# Fitting a helical minibinder to CheY

How do you grip a patch that is oily in the middle and charged around the rim? Our site offers leucine, isoleucine and methionine side chains on a helix, with a proline and a phenylalanine in a neighbouring loop. Acidic and basic groups surround them, and covering those groups means paying for the water they lose.

The target is a putative chemotaxis response regulator receiver protein, CheY, from Nitrosopumilus. Every structure and binding effect we discuss is computed, and none is measured.

Here is the target: MKPTVLIVDDDQETAEIMSDLLSLRSIEVLALGYNGKEAVELYQKHSPDVVMMDYWMPEFDGLYGLQGIRNIDSEAKVIIITGSPDHECSKELFESKPSAVIQKPFDTNKLIALIDKISLGDVVKVDTKTKKS

And here is our starting minibinder, 92 residues long: SPQLRRALRQIEAMEAATPEQKKWLRKEQRLASRYRREAVAGGGNPEADGLLGEFDRLFDQAVAAGTPADVERLAFKMFDALLKVEMALRRQ

A model of the two together, with the target as the first chain:
């Protein structure tokens, strides 16, 4: 059974390469989105198993997308990708309970393994000790 | 770009790569070419230049690879290098 995913990244070329990589590893990429608003619209349309979403995007960022998706489906599985989780991610992001937060640059093979685990309903513990004071 | 055209010819000539891997490698080369232009447009970026050198070395290894499995492994490392280039460019 193939996991289905959305990829949301404001860099179109990066999203397309990621789509190719995931497809080679038996993950079905249903659509590509380029901001948090598109993420919500595509989630409604495609009902993916997992959303992979960059945190920092102009206008409609990853927090916007996560919160919008959670309003549609409180059990949605969303992986947030960020360049600096401790300095860029707000307390508000963590309170919206992403399924995982991954720091760039990441190991692509580890990301694929995480998608498989989350799509099967495995619980991935989010490290909660990194709160800003 | 003369470098990009040369790389695309090398990809076309690869015997160990599948057609899907060649399509993938061409996309990675186009992204690398864009990052090179962005580094120049931003006034130069030594960190990005070094990481693009690592990308080029990995590409040379992929062109010389003997199996599709080795091509795949190297193409993943090439993409991981491009992620580092992206971060270096965004720090400026």
């Amino acid at each position: 059974m193939k996991p289905t995913v959305l990829i949301v990244d404001d860099d179109q070329e990066t999203a397309e390469i990621m789509s190719d990589l995931l497809s080679l590893r038996s993950i079905e990429v249903l659509a590509l989105g380029y901001n948090g608003k598109e993420a919500v619209e595509l989630y409604q349309k495609h009902s993916p198993d997992v959303v992979m979403m960059d945190y920092w995007m102009p206008e409609f960022d990853g927090l916007y997308g996560l919160q919008g998706i959670r309003n549609i489906d409180s059990e949605a599985k969303v992986i947030i990708i960020t360049g600096s989780p401790d300095h860029e991610c707000s307390k508000e992001l963590f309170e919206s309970k992403p399924s995982a937060v991954i720091q760039k640059p990441f190991d692509t093979n580890k990301l694929i393994a995480l998608i498989d685990k989350i799509s099967l309903g495995d619980v991935v513990k989010v490290d909660t000790k990194t709160k800003k004071s | 770009s003369p470098q990009l055209r040369r790389a695309l010819r090398q990809i076309e000539a690869m015997e160990a790569a599948t057609p899907e891997q060649k399509k993938w490698l061409r996309k990675e080369q186009r992204l690398a070419s864009r990052y090179r232009r962005e580094a120049v447009a931003g006034g130069g970026n030594p960190e990005a230049d070094g990481l693009l050198g690592e990308f080029d070395r990995l590409f040379d290894q992929a062109v010389a690879a003997g199996t599709p499995a080795d091509v795949e492994r190297l193409a993943f490392k090439m993409f991981d290098a491009l992620l580092k280039v992206e971060m270096a460019l965004r720090r400026q």

The binder meets the target with its second and fourth helices. Helix 2 lies along the target helix carrying I17 and L21, while helix 4 touches both that helix and the target loop around P105. Each round edits the best design so far, which we call the parent.

## Round 1: L31F/F79R

We begin with L31F/F79R, which is predicted to be strongly deleterious. In the parent, binder L31 rests on target I17, and binder F79 sits among target T14, I17, M18 and L21. The variant cannot be placed reliably. Burying arginine's charge in that hydrophobic patch is a plausible cause, though the added bulk at position 31 may contribute.

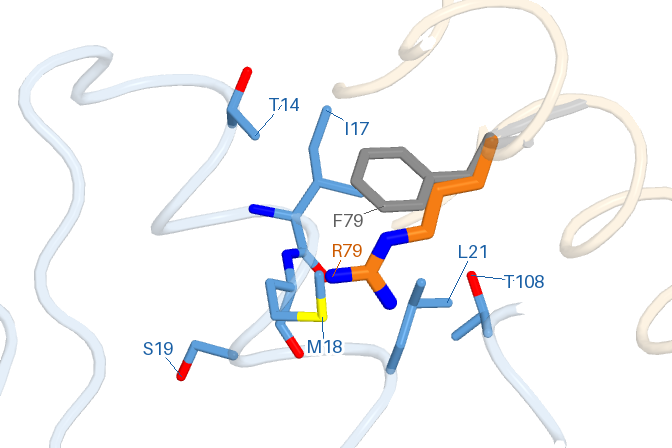
F79R is laid onto the parent's pose, with the old side chain gray, the new one orange, and target residues including T14, I17, M18 and L21 blue. Only one of the repeated predictions is pictured each time, with dashes for its possible hydrogen bonds; the text counts only contacts that most of the models share.

## Round 2: E28L/R34Y

E28L/R34Y ranks far lower. Leucine keeps the glutamate's contact with target I17. Tyrosine, however, finds no lasting partner, whereas binder R34 forms salt bridges with target D11 and E13. Leaving those acids without a countercharge is the likelier cost.

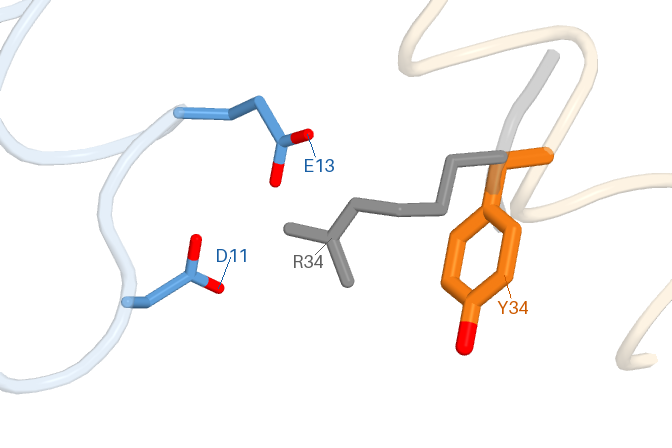
R34Y is shown with target D11 and E13.

## Round 3: E28W/M87E

With E28W/M87E, the modelled interface deteriorates sharply, and no dependable arrangement emerges. The parent's E28 touches target I17, and its M87 lies against target G83 and K104. An indole might crowd the first spot, and a carboxylate might replace methionine's packing poorly at the second.

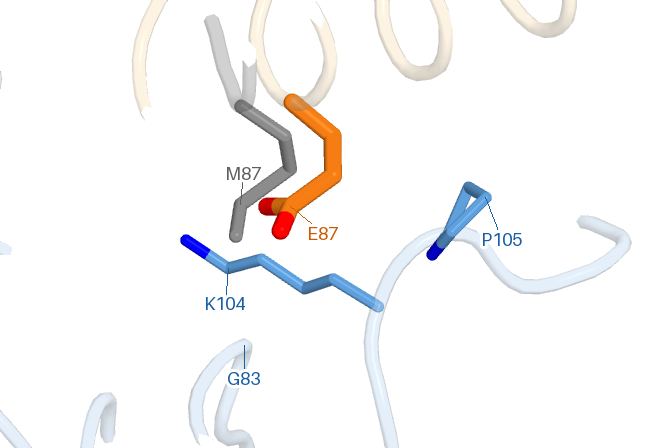
M87E appears beside target G83, K104 and P105.

## Round 4: E28D/L83F

E28D/L83F is expected to hurt badly. Aspartate shortens the side chain that reaches target I17, while phenylalanine puts a rigid ring where binder L83 fits against target P105 and F106. The variant's position is too uncertain to tell us which matters.

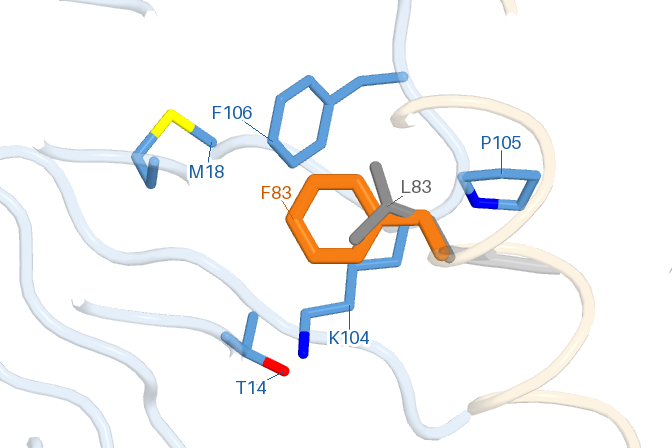
L83F is drawn among target residues including K104, P105 and F106.

## Round 5: E72D/F79A

E72D/F79A is predicted to diminish binding greatly, and the binder docks differently. Position 72 trades its salt bridge with target R25 for a hydrogen bond to target S84. Alanine 79 touches target K104, away from the hydrophobic patch that phenylalanine covers. Shortening both side chains probably removes anchors for the original orientation.

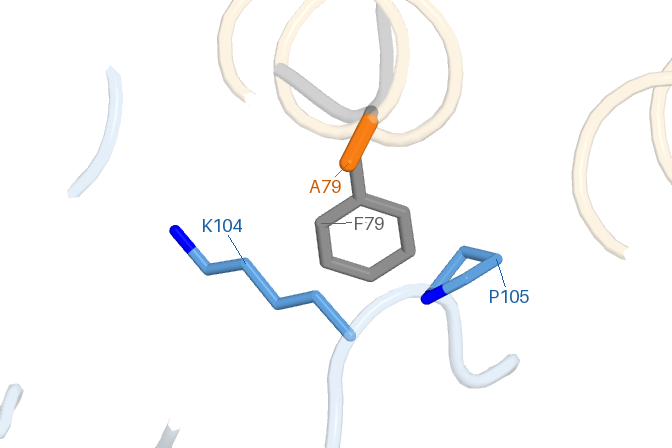
F79A is shown near target K104 and P105, with the parent laid onto the variant's pose.

## Round 6: E28D/L31A

E28D/L31A falls far below the parent in rank. Both original side chains lean on target I17. In the variant's altered pose, binder D28 only grazes target P105, and binder A31 has no stable contact. This suggests that helix 2 needs enough reach here to hold the isoleucine.

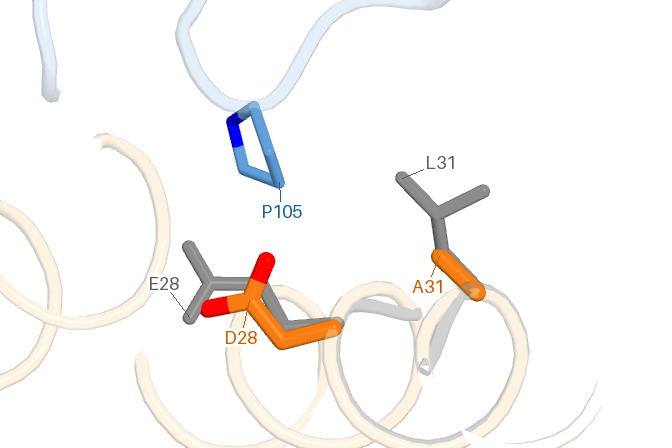
L31A and E28D appear with target P105, the parent overlaid on the variant's pose.

## Round 7: K27E/E86R

The double charge reversal K27E/E86R is predicted to be highly deleterious. In the parent, binder K27 pairs with target D20, and binder E86 with target K104. Both now face like charges. New salt bridges do form, including binder R86 with target D9 and D54, and binder K23 with target D20, but apparently they cannot compensate.

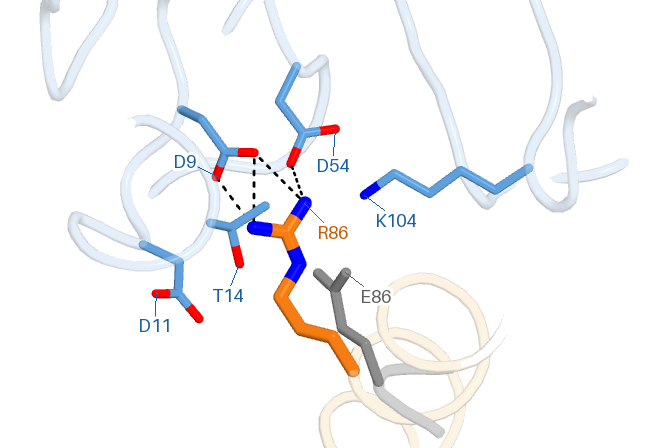
E86R is shown with target residues including D9, D54 and K104.

## Round 8: A81V/K84E

A81V/K84E is predicted to be beneficial, and it becomes the parent. Position 81 has no persistent target contact before or after, and position 84 stays against target P105. Elsewhere, binder F79 gains contact with target T108. A subtle adjustment of helix 4 is possible, but the contacts do not clearly explain the gain or single out either edit.

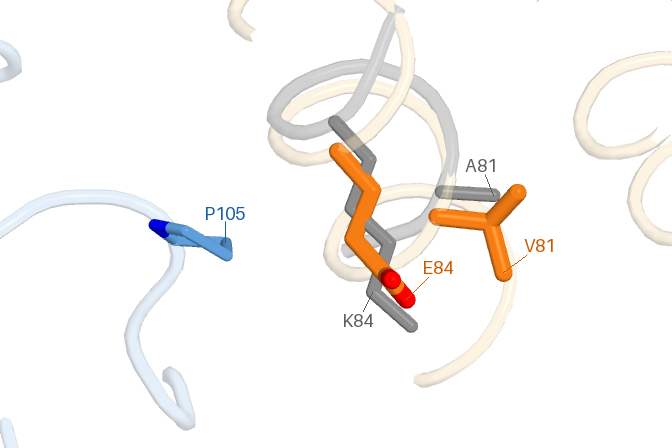
K84E and A81V are drawn with target P105.

## Round 9: R34K/D80N

R34K/D80N ranks far below this new parent. Lysine retains the salt bridges to target D11 and E13 but loses arginine's packing against E13. Asparagine gives up binder D80's hydrogen bonds to target T108, including the backbone, and merely brushes target P105 and F106. Binder F79 also leaves T108. These losses seem to outweigh any relief from removing an acid near target D107.

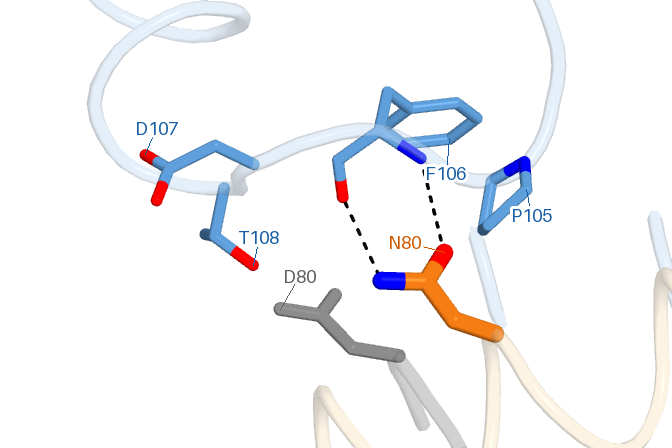
D80N appears beside target P105, F106, D107 and T108.

## Round 10: E28W/R34N

E28W/R34N is expected to hurt severely, and we get no trustworthy placement. Asparagine is too short and too neutral to mimic arginine at target D11 and E13, and tryptophan again adds bulk beside target I17. Either could be responsible.

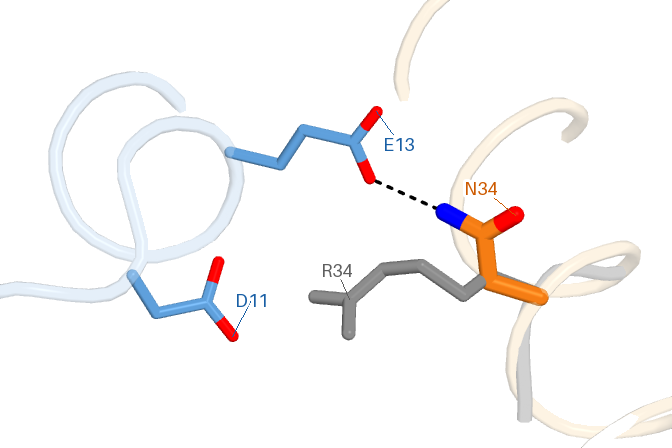
R34N is drawn with target D11 and E13.

## Round 11: W24K/F76W

For W24K/F76W, predicted binding drops steeply. The parent's W24 covers target L21 and L24, and its F76 lies against target L21, R25 and I112. Without a reliable pose, we can only infer that a charge suits those leucines poorly, or that the larger ring at 76 does not fit.

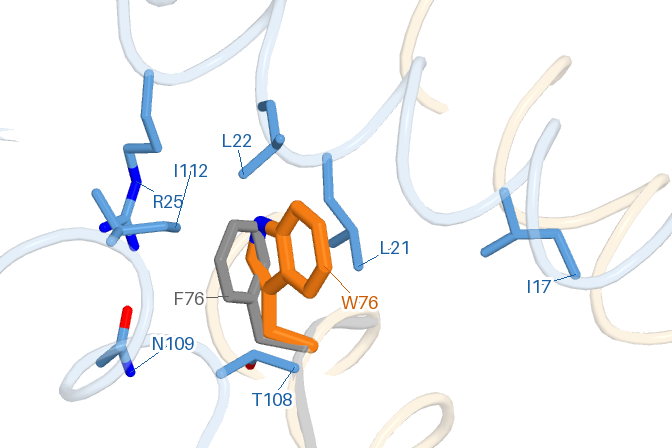
F76W is laid onto the parent's pose among target residues including L21, R25 and I112.

## Round 12: R34A/D80R

The modelled interface deteriorates greatly with R34A/D80R. Alanine 34 loses touch with the target, and the binder shifts so that its new R80 pairs with target D11 and E13, abandoning the hydrogen bonds to target T108. The acidic pair seems to recruit a replacement arginine at the expense of the original fit.

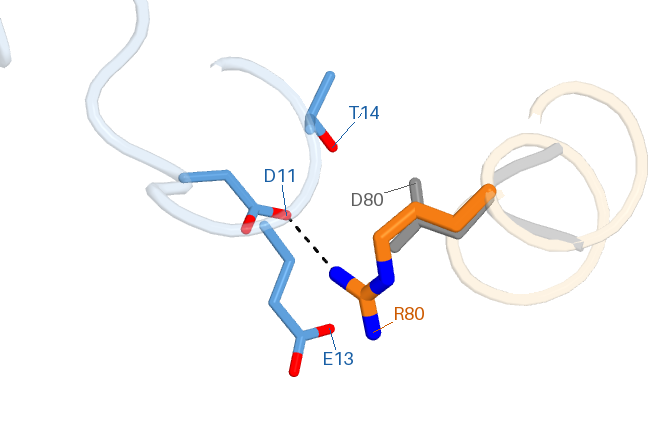
D80R is shown with target D11, E13 and T14, the parent laid onto the variant's pose.

## Round 13: E28Y/L83Y

E28Y/L83Y ranks much lower. Binder Y28 still meets target I17, while binder Y83 keeps target F106 and exchanges P105 for T14 and K104. Farther away, binder W24, F76 and F79 lose contact with target L21, I112 and T108, respectively. Perhaps the added bulk levers the rest of the interface apart.

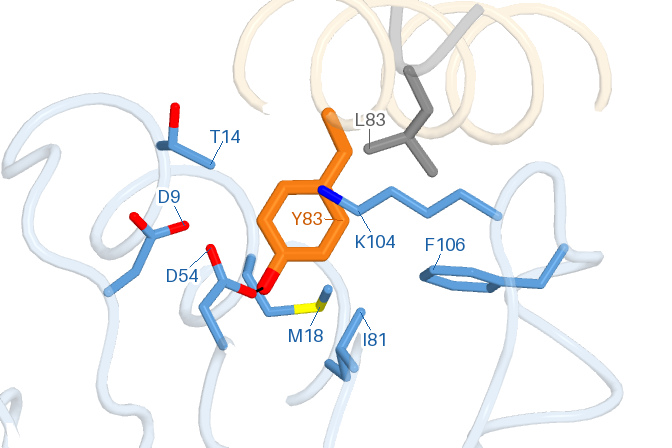
L83Y appears among target residues including T14, K104 and F106.

## Round 14: E72Y/F76H

E72Y/F76H is predicted to weaken binding sharply. Tyrosine lies against target L24 and R25, replacing the salt bridge to R25 with a hydrogen bond. Histidine hydrogen-bonds to target T108 but lets go of R25 and I112. Meanwhile, binder F79 loses target L21, and binder D80 loses its bond to the target T108 backbone. The new polar contacts look like a poor trade.

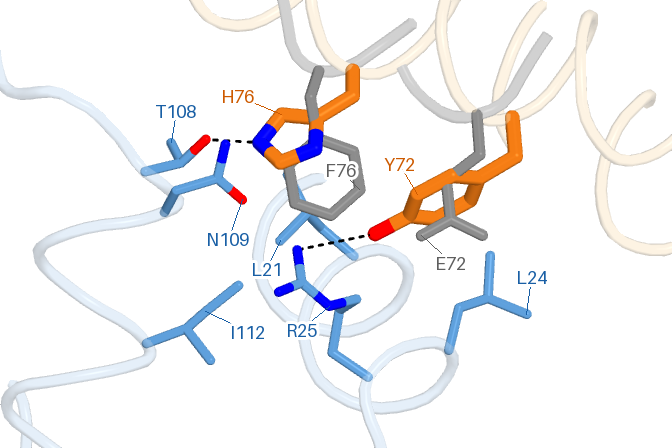
F76H and E72Y are shown with target residues including L24, R25, T108 and I112.

## Round 15: E20P/W24I

E20P/W24I is predicted to boost binding greatly, so we carry it forward. Isoleucine keeps tryptophan's contacts with target L21 and L24 and adds target D20. Binder position 20, previously out of contact, now grazes target L24. Binder E72 also settles against target L24, and binder D80 against target D107, although binder F79 loses target T108.

A compact, branched side chain may let the helices seat more closely, and proline may help by restricting the backbone. Because the edits arrive together, we cannot divide the credit.

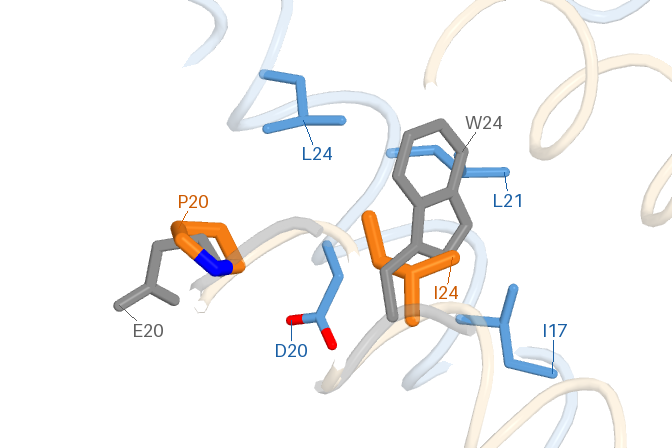
W24I and E20P are drawn with target I17, D20, L21 and L24.

## Round 16: F79W/L83I

F79W/L83I is predicted to be neutral, and the parent stays. Tryptophan covers the same hydrophobic patch as phenylalanine and adds packing and a hydrogen bond at target T108. Isoleucine holds target P105 and F106 and reaches K104. Both edits preserve the side chain's character, which may explain the tolerance, but the extra contacts bring no evident benefit.

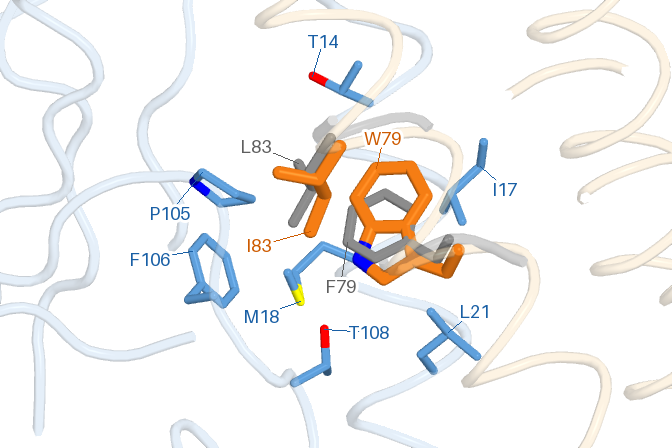
F79W and L83I appear with target residues including M18, L21, P105, F106 and T108.

## Round 17: K23S/R90W

K23S/R90W leaves the ranking essentially unchanged and is not kept. Position 23 only skims target D20 with either side chain. Tryptophan 90 removes a positive charge near target K104 but makes just a glancing contact with target S84. Both positions appear peripheral.

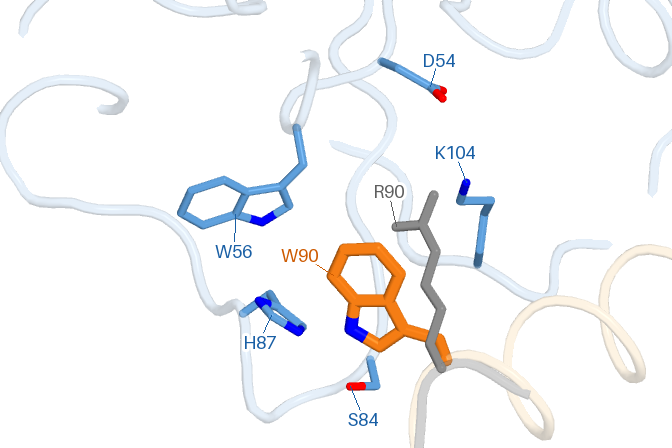
R90W is shown with target residues including W56, S84 and K104.

## Round 18: A75L/F76V

A75L/F76V is expected neither to help nor to hurt, so the parent stands. Valine retains target T108 but gives up L21, R25 and I112, and binder E72 slips off target L24. Leucine 75 lightly touches target L21, as alanine does, and now L24 too. It may offset the smaller neighbour, but the contacts do not explain why so much lost packing is tolerated.

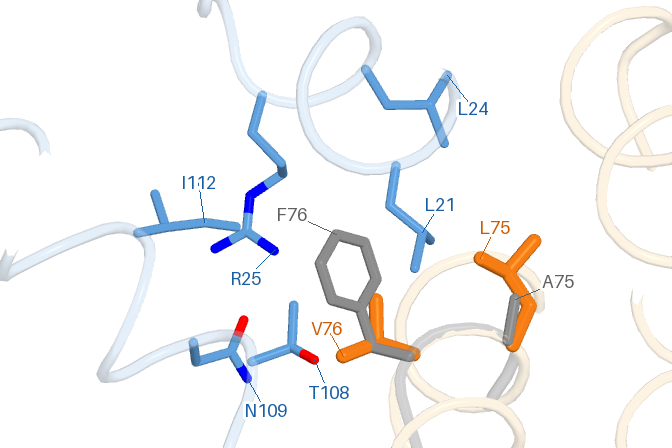
F76V and A75L are drawn with target residues including L21, L24, R25 and T108.

## The combined edits: E20P/W24I/A81V/K84E

The best design overall comes from round 15 and includes the edits of round 8. It ranks far higher than the start, and its interface is predicted with confidence.

Here is its sequence: SPQLRRALRQIEAMEAATPPQKKILRKEQRLASRYRREAVAGGGNPEADGLLGEFDRLFDQAVAAGTPADVERLAFKMFDVLLEVEMALRRQ

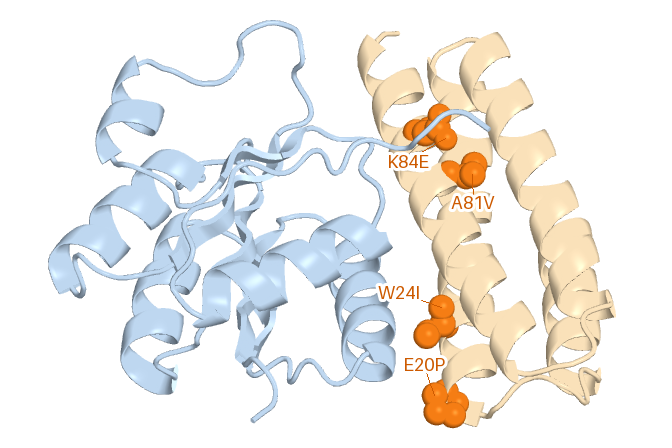
The whole final complex shows the target in pale blue and the binder in pale orange, with side chains that differ from the start as orange spheres.

So what does this target want? Our edits all come in pairs, so preferences at single positions remain inferences. In the middle, the predictions favor hydrophobic side chains of fitting size: an aromatic at binder 79 over target I17, M18 and L21, leucine or isoleucine at 83 against target P105 and F106, and leucine at 31 beside target I17. They also favor the binder pairs P20 with I24, and V81 with E84.

Around the rim, they favor keeping binder R34 with target D11 and E13, binder K27 with target D20, binder E72 with target R25, and binder E86 with target K104. Binder D80 supplies hydrogen bonds to target T108, and binder E28 and M87 add packing. There is more freedom at binder 23 and 90, and at 76 when valine comes with L75.

The changes to avoid, by these predictions, are charges in the hydrophobic centre, aromatic rings at binder 28 or 83, shortened side chains over target I17, and the removal or reversal of the paired charges at the rim.